A tryptophan on a helix of the target, a GyrI-like domain-containing protein from Eubacteriales, lies against the leucines of a 73-residue minibinder. The starting binder also pairs each of its two strands with a target strand. All structures and outcomes here are predictions from a structural model, plausible but not verified by measurement.

Target sequence: MNYEIVNLEEKQVVGLVKETTNNNNKAIKDIGILWEGFFVKGYYKNIENKRDNKPIGLYTDYKGDFTKPYNFLCCCEVNESYDVKYPLVRKIISGGKYAKFIIKGDVQKSVGEF

Starting binder sequence: SEYERERQLDEEVERELERLLEALQAARARLQEFAKEFGIRRPSIIVEVDSFSPPDDDEPPTIEAFAQLDDLD

The predicted pose of the binder on its target:
């Protein structure tokens, strides 16, 4: 298991949210639809104070373990807090210690190696 | 034309979306196994894609995934 322990600074993010589960491929479908809306409906483009252009997928707010519902967000880090309008939400990603994984190259091959 | 420019952007976004969805699925599966191994009940999992921009060369995409380790008391 190849990972590195890192300390991340707190992040503020803005994006779209969907509550979902990993049962019956629900998450794959919900996440795909959310990303499509995020890019195609102009939400990604119209987040004006992005810190960088990296899209972020955030899995958070689990109602228990991985078998329970959680929130997924399509979002970008922003430089400062501001009031967003529906359907955009603002969320704080806690700073602290994280296990960092880096996946490079062909994504299909990387999936097979996990 | 404006229409053709917008259509090219849509096709490029769809291609990048497909790559992103595959990367997210791989990252999620890996991080779920990690969280189970370490007994993390409520992991925040952050997946960043460094290479979202339209491809202008053969640079491979880089995916960074982070699983929270801090006590969530």
């Amino acid at each position: 298991m190849n990972y590195e322990i890192v300390n991340l600074e707190e992040k503020q993010v803005v994006g779209l949210v969907k509550e979902t589960t990993n049962n019956n491929n629900k998450a794959i479908k919900d996440i795909g639809i959310l990303w499509e809306g995020f890019f195609v409906k102009g939400y990604y483009k119209n987040i004006e104070n992005k810190r960088d252009n990296k899209p972020i997928g955030l899995y958070t707010d689990y109602k228990g373990d991985f078998t329970k519902p959680y929130n997924f967000l399509c979002c970008c880090e922003v430089n400062e807090s501001y009031d967003v309008k529906y359907p955009l939400v603002r969320k704080i990603i806690s700073g602290g210690k994280y296990a960092k994984f880096i996946i490079k190259g062909d994504v299909q091959k990387s999936v097979g190696e996990f | 034309s404006e229409y053709e420019r917008e259509r090219q952007l849509d096709e490029e976004v769809e291609r990048e979306l497909e790559r992103l969805l595959e990367a997210l699925q791989a990252a999620r599966a890996r991080l779920q196994e990690f969280a189970k191994e370490f007994g993390i009940r409520r992991p925040s999992i952050i997946v960043e894609v460094d290479s979202f921009s339209p491809p202008d060369d053969d640079e491979p995409p880089t995916i960074e995934a982070f699983a929270q380790l801090d006590d969530l008391d």

Each mutant carries one substitution in the binder and is compared with the working design, the best sequence up to that point.

F38Q replaces a helix phenylalanine that only grazes target Tyr3. For binding the target, the mutant is predicted to be superior to the starting design, and it becomes the working design. Gln38 has no steady contact, while binder Lys36 gains target Phe66 and binder Arg30 loses target Met1. These shifts do not clearly explain the gain.

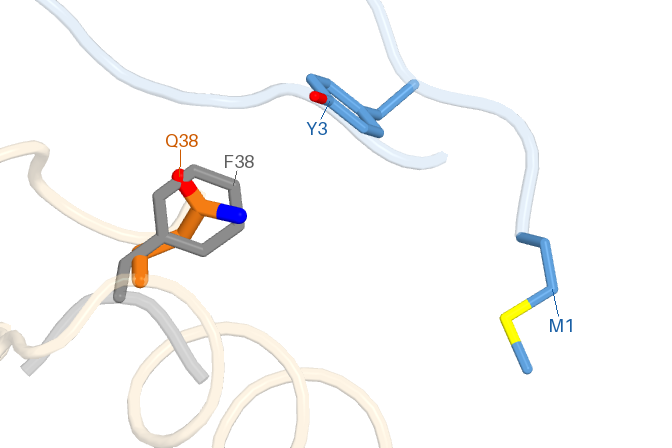
F38Q near target Met1 and Tyr3, with the old side chain gray, the new one orange and target residues blue. Here and below, any dashes link polar atoms that lie close in one sampled model; only those that persist from model to model count as bonds in the text.

R28L removes a helix arginine that hydrogen-bonds to target Asn22 and rests on Tyr59. The mutant is expected to grip the target about as well as the working design and is not kept. Leu28 loses the hydrogen bond but still meets Tyr59, so nonpolar contact may suffice here.

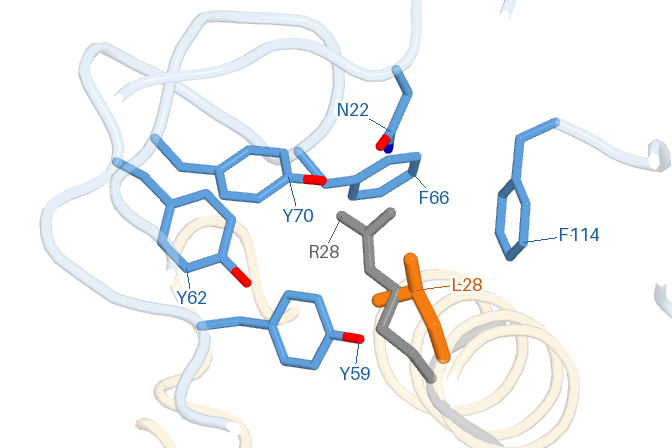
R28L with target Asn22, Tyr59 and Tyr70.

E64R reverses the charge of a second-strand residue that forms a salt bridge with target Lys100. With it in place, predicted binding stays level, and Glu64 remains. Arg64 still lies along Lys100, despite the like charge of that residue and of target Lys54. The salt bridge apparently contributes little.

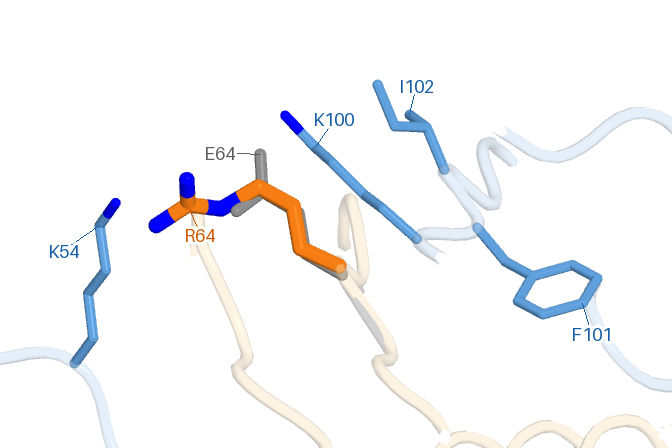
E64R with target Lys54 and Lys100.

I63F alters the neighboring residue, whose backbone pairs with target Ile103. The net prediction is unaffected binding, and the substitution is set aside. Phe63 keeps the pairing, and binder Pro61 adds a backbone bond to target Gly105. Position 63 seems to work mainly through its backbone.

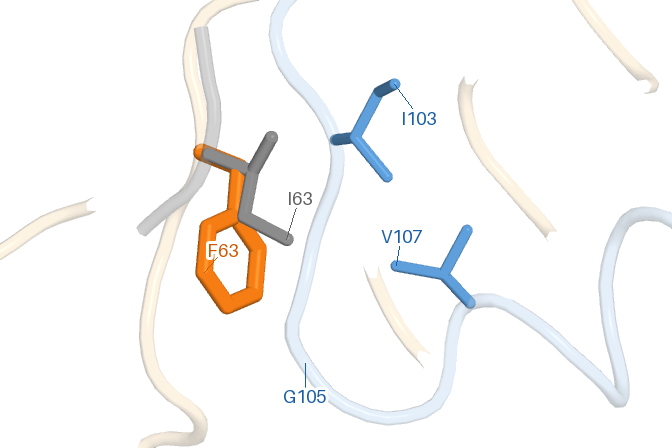
I63F with target Ile103, Gly105 and Val107.

Q32L changes a helix glutamine that sits against target Phe66. The model suggests that affinity is probably unchanged, so Gln32 stays. Leu32 meets the same ring. Binder loop residues 41 to 43 gain contacts with target Tyr62, Gly64 and Phe66, while binder Ser44 loses its hydrogen bond to target Thr60; these changes may offset each other.

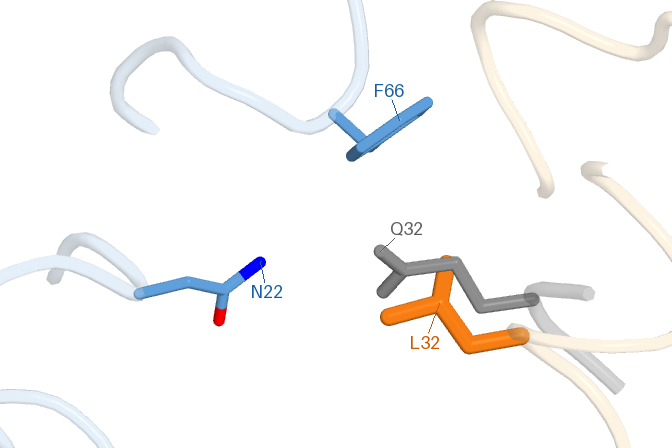
Q32L with target Asn22 and Phe66.

R41A shortens a loop arginine that brushes target Gly64, Asp65 and Phe66. The substitution is predicted to be neutral for binding and is not adopted. Ala41 is just as loosely engaged, suggesting that the long charged side chain adds little.

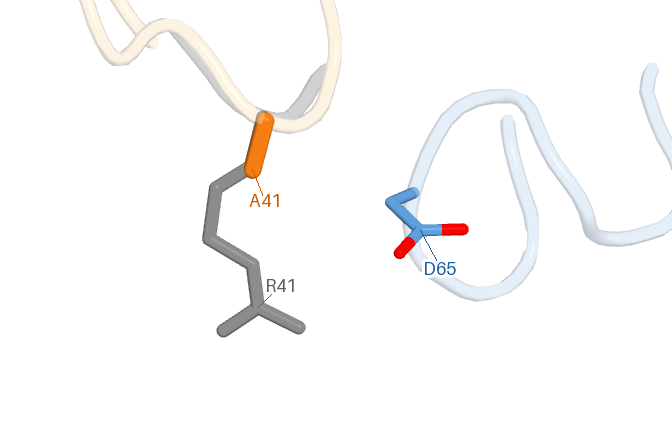
R41A beside target Asp65.

R30K swaps a helix arginine, in marginal contact with target Met1 and Ile103, for another basic residue. The mutant is computed to bind on par with the working design, which stands. Lys30 settles against Met1, but closer contact with this chain end appears to be worth little.

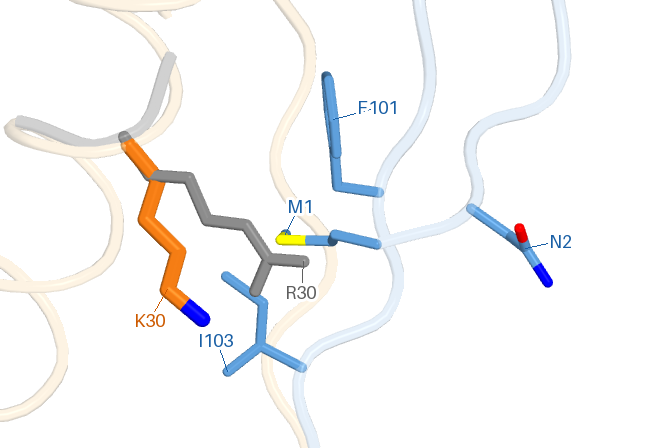
R30K with target Met1, Phe101 and Ile103.

V47W enlarges a first-strand valine whose backbone pairs with target Gly57. This binder is expected to grip the target less well and is dropped. Trp47 keeps the pairing and presses on Gly57 and Tyr59, but the bond from binder Ser44 to target Thr60 disappears. The rigid indole is probably too bulky for this spot.

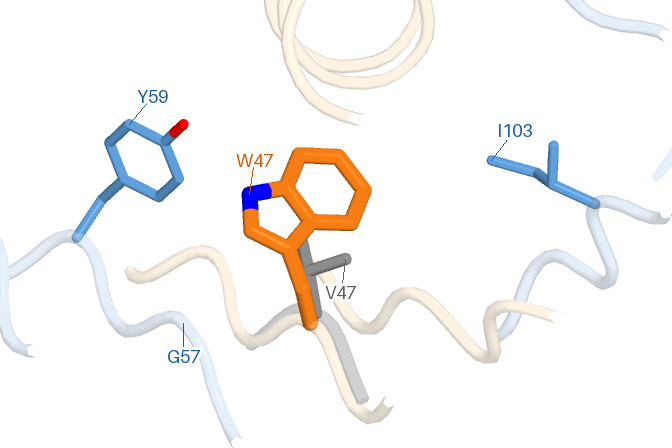
V47W with target Gly57, Tyr59 and Ile103.

F34M replaces a helix phenylalanine nestled against target Tyr3, Ala99 and Phe101. With methionine in place, predicted binding falls, and Phe34 is retained. Met34 reaches both aromatic residues but misses Ala99. A flat ring likely fills this hydrophobic patch better than a flexible chain does.

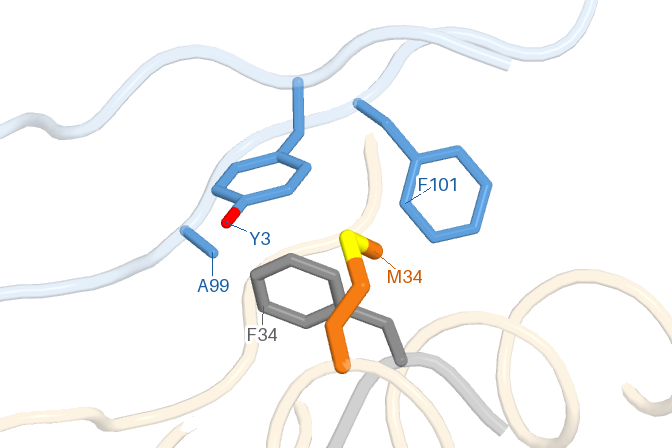
F34M with target Tyr3, Ala99 and Phe101.

A65Y puts a large ring on the second strand, where alanine pairs with the backbone of target Phe101. The modelled result is much poorer binding, and the mutant is discarded. Tyr65 keeps the pairing and contacts target Phe101 and Ile103, but binder Lys36 parts from target Phe66 and binder Glu48 from target Ile56. The ring probably crowds the interface and displaces other parts of the binder.

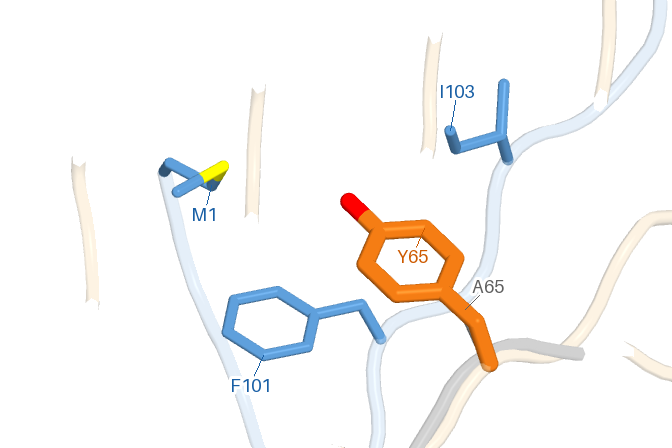
A65Y with target Met1, Phe101 and Ile103.

R19Y changes a helix arginine that has no lasting contact with the target. The prediction points to no real change in affinity, and Arg19 stays. Tyr19 is equally disengaged, which likely explains the result. A new hydrogen bond from binder Glu22 to target Gln108 brings no evident benefit.

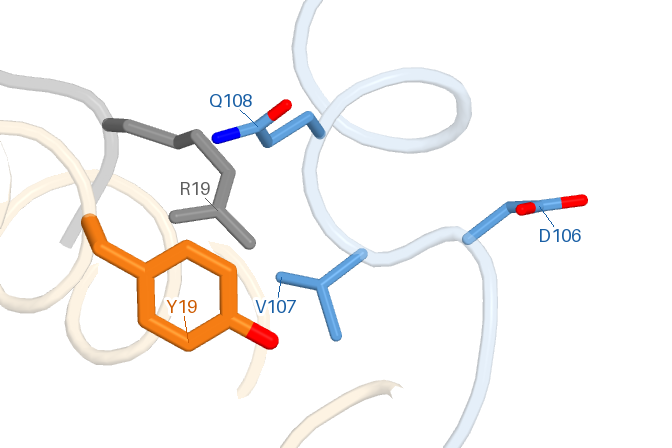
R19Y near target Asp106, Val107 and Gln108.

A67V adds two methyl groups to a second-strand alanine that pairs with the backbone of target Ala99. The substitution is predicted to be favorable for binding and joins F38Q in the working design. Val67 preserves the pairing and reaches target Phe101. Binder Gln32 also gains hydrogen bonds to target Asn22 and Tyr62, and binder Pro43 meets Tyr62. Valine favors strand geometry and may fill a small hydrophobic gap.

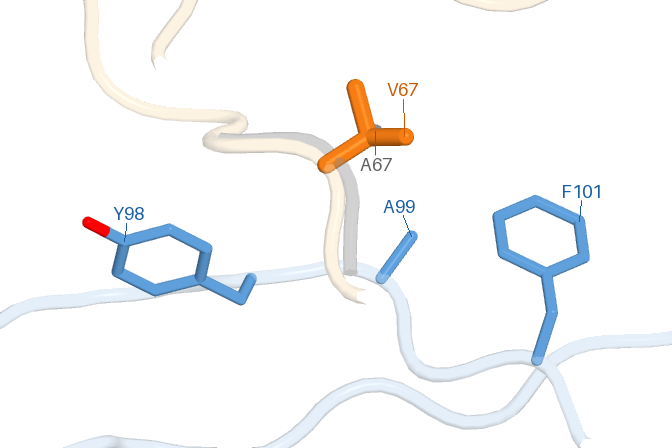
A67V with target Tyr98, Ala99 and Phe101.

L69I moves the branch point of a loop leucine that touches target Ile5, Lys97, Tyr98 and Ala99. The mutant is predicted to bind less well than the working design, so Leu69 stays. Ile69 keeps the backbone bond to Lys97 but loses side-chain contact with it and with Ile5. Hydrogen bonds from binder Gln32 and Ser44 also vanish. Branching nearer the backbone probably fits this site poorly.

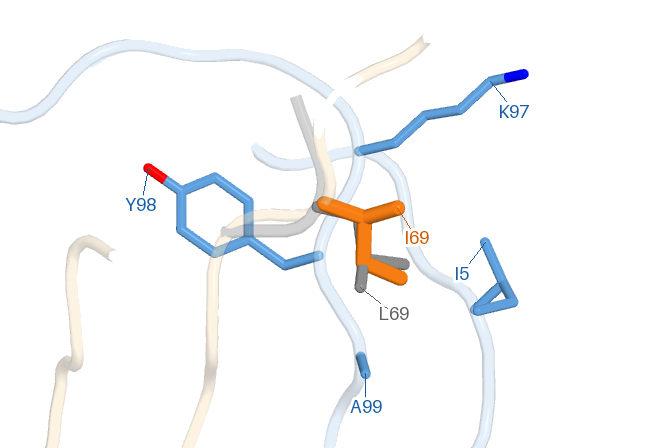
L69I with target Ile5, Lys97, Tyr98 and Ala99.

R30Q removes the charge from the helix arginine, which in the current working design rests on target Met1. The computed grip on the target is about the same, and the mutant is not carried forward. Gln30 only skims Met1. Together with R30K, this suggests that neither the charge nor that contact matters much.

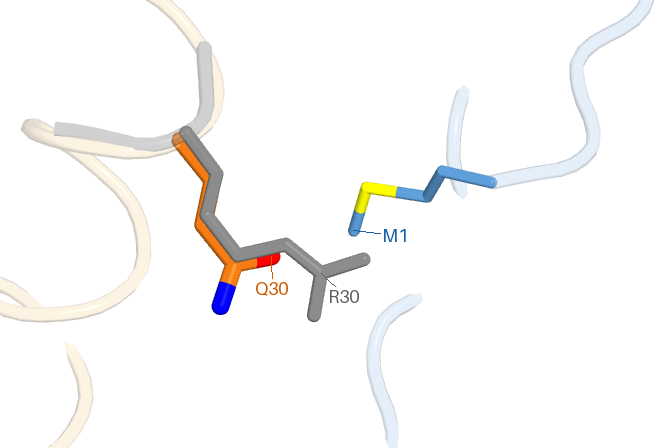
R30Q beside target Met1.

A35M lengthens a helix alanine that lies just within reach of target Phe66. With this substitution, modelled binding declines, and Ala35 is kept. Met35 contacts Phe66 fully, but binder Arg28 leaves target Tyr59 and binder Gln32 loses its bonds to target Asn22 and Tyr62. The longer side chain may push this part of the helix away.

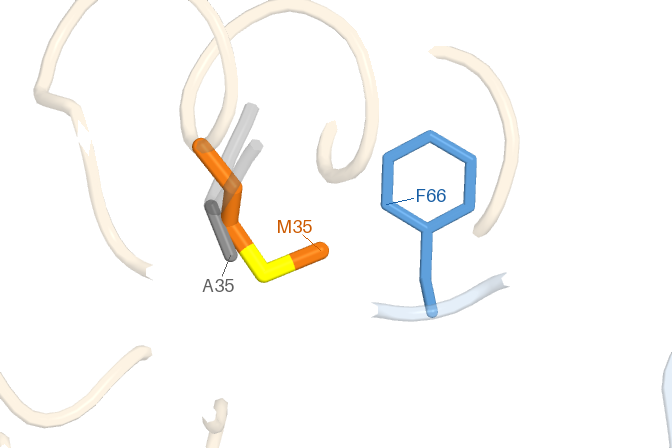
A35M beside target Phe66.

V47L extends the first-strand valine paired with target Gly57 by one carbon. The predicted outcome is improved binding, and the mutant becomes the working design. Leu47 keeps the pairing and lies against target Tyr59. Binder Arg28 gains a hydrogen bond to target Tyr70, and binder Arg41 and Arg42 engage target Phe66 and Tyr62, although binder Gln32 loses its contacts. Tryptophan also reached Tyr59, so leucine's advantage is probably that it does so without crowding.

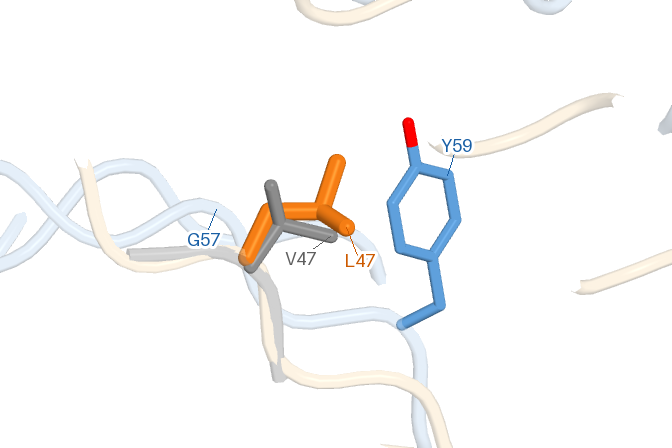
V47L with target Gly57 and Tyr59.

The best design overall combines F38Q, A67V and V47L. It is predicted to bind far better than the starting design, and its interface is modelled with confidence.

Final binder sequence: SEYERERQLDEEVERELERLLEALQAARARLQEFAKEQGIRRPSIILEVDSFSPPDDDEPPTIEAFVQLDDLD

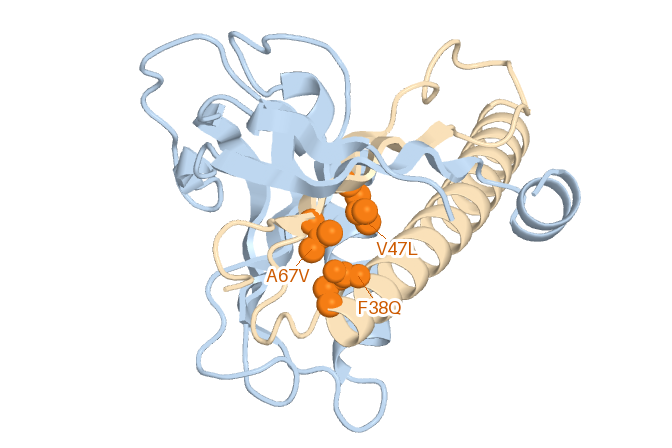
The final complex, with the target pale blue, the binder pale orange and the side chains that differ from the start as orange spheres.

The predictions favor a binder that pairs its backbone with two target segments: binder positions 45, 47 and 49 with target Tyr59, Gly57 and Pro55, and binder positions 63, 65, 67 and 69 with target Ile103, Phe101, Ala99 and Lys97. Along these segments, side chains need to be closely sized, with leucine at 47, alanine at 65, valine at 67 and leucine at 69. On the binder helix, the predictions favor phenylalanine at 34 against target Tyr3, Ala99 and Phe101, alanine at 35, and glutamine over phenylalanine at 38. Binder leucines 17, 20, 21 and 24 cover the target helix around Trp35 and Phe39, though no mutant tests them.

Binder positions 19, 28, 30, 32, 41, 63 and 64 tolerate the substitutions tried, even a charge reversal. The changes to avoid are large rings at 47 and especially 65, methionine at 34 or 35, and isoleucine at 69. In these models, the target prefers a snug hydrophobic fit to added bulk, even where that bulk makes new contacts.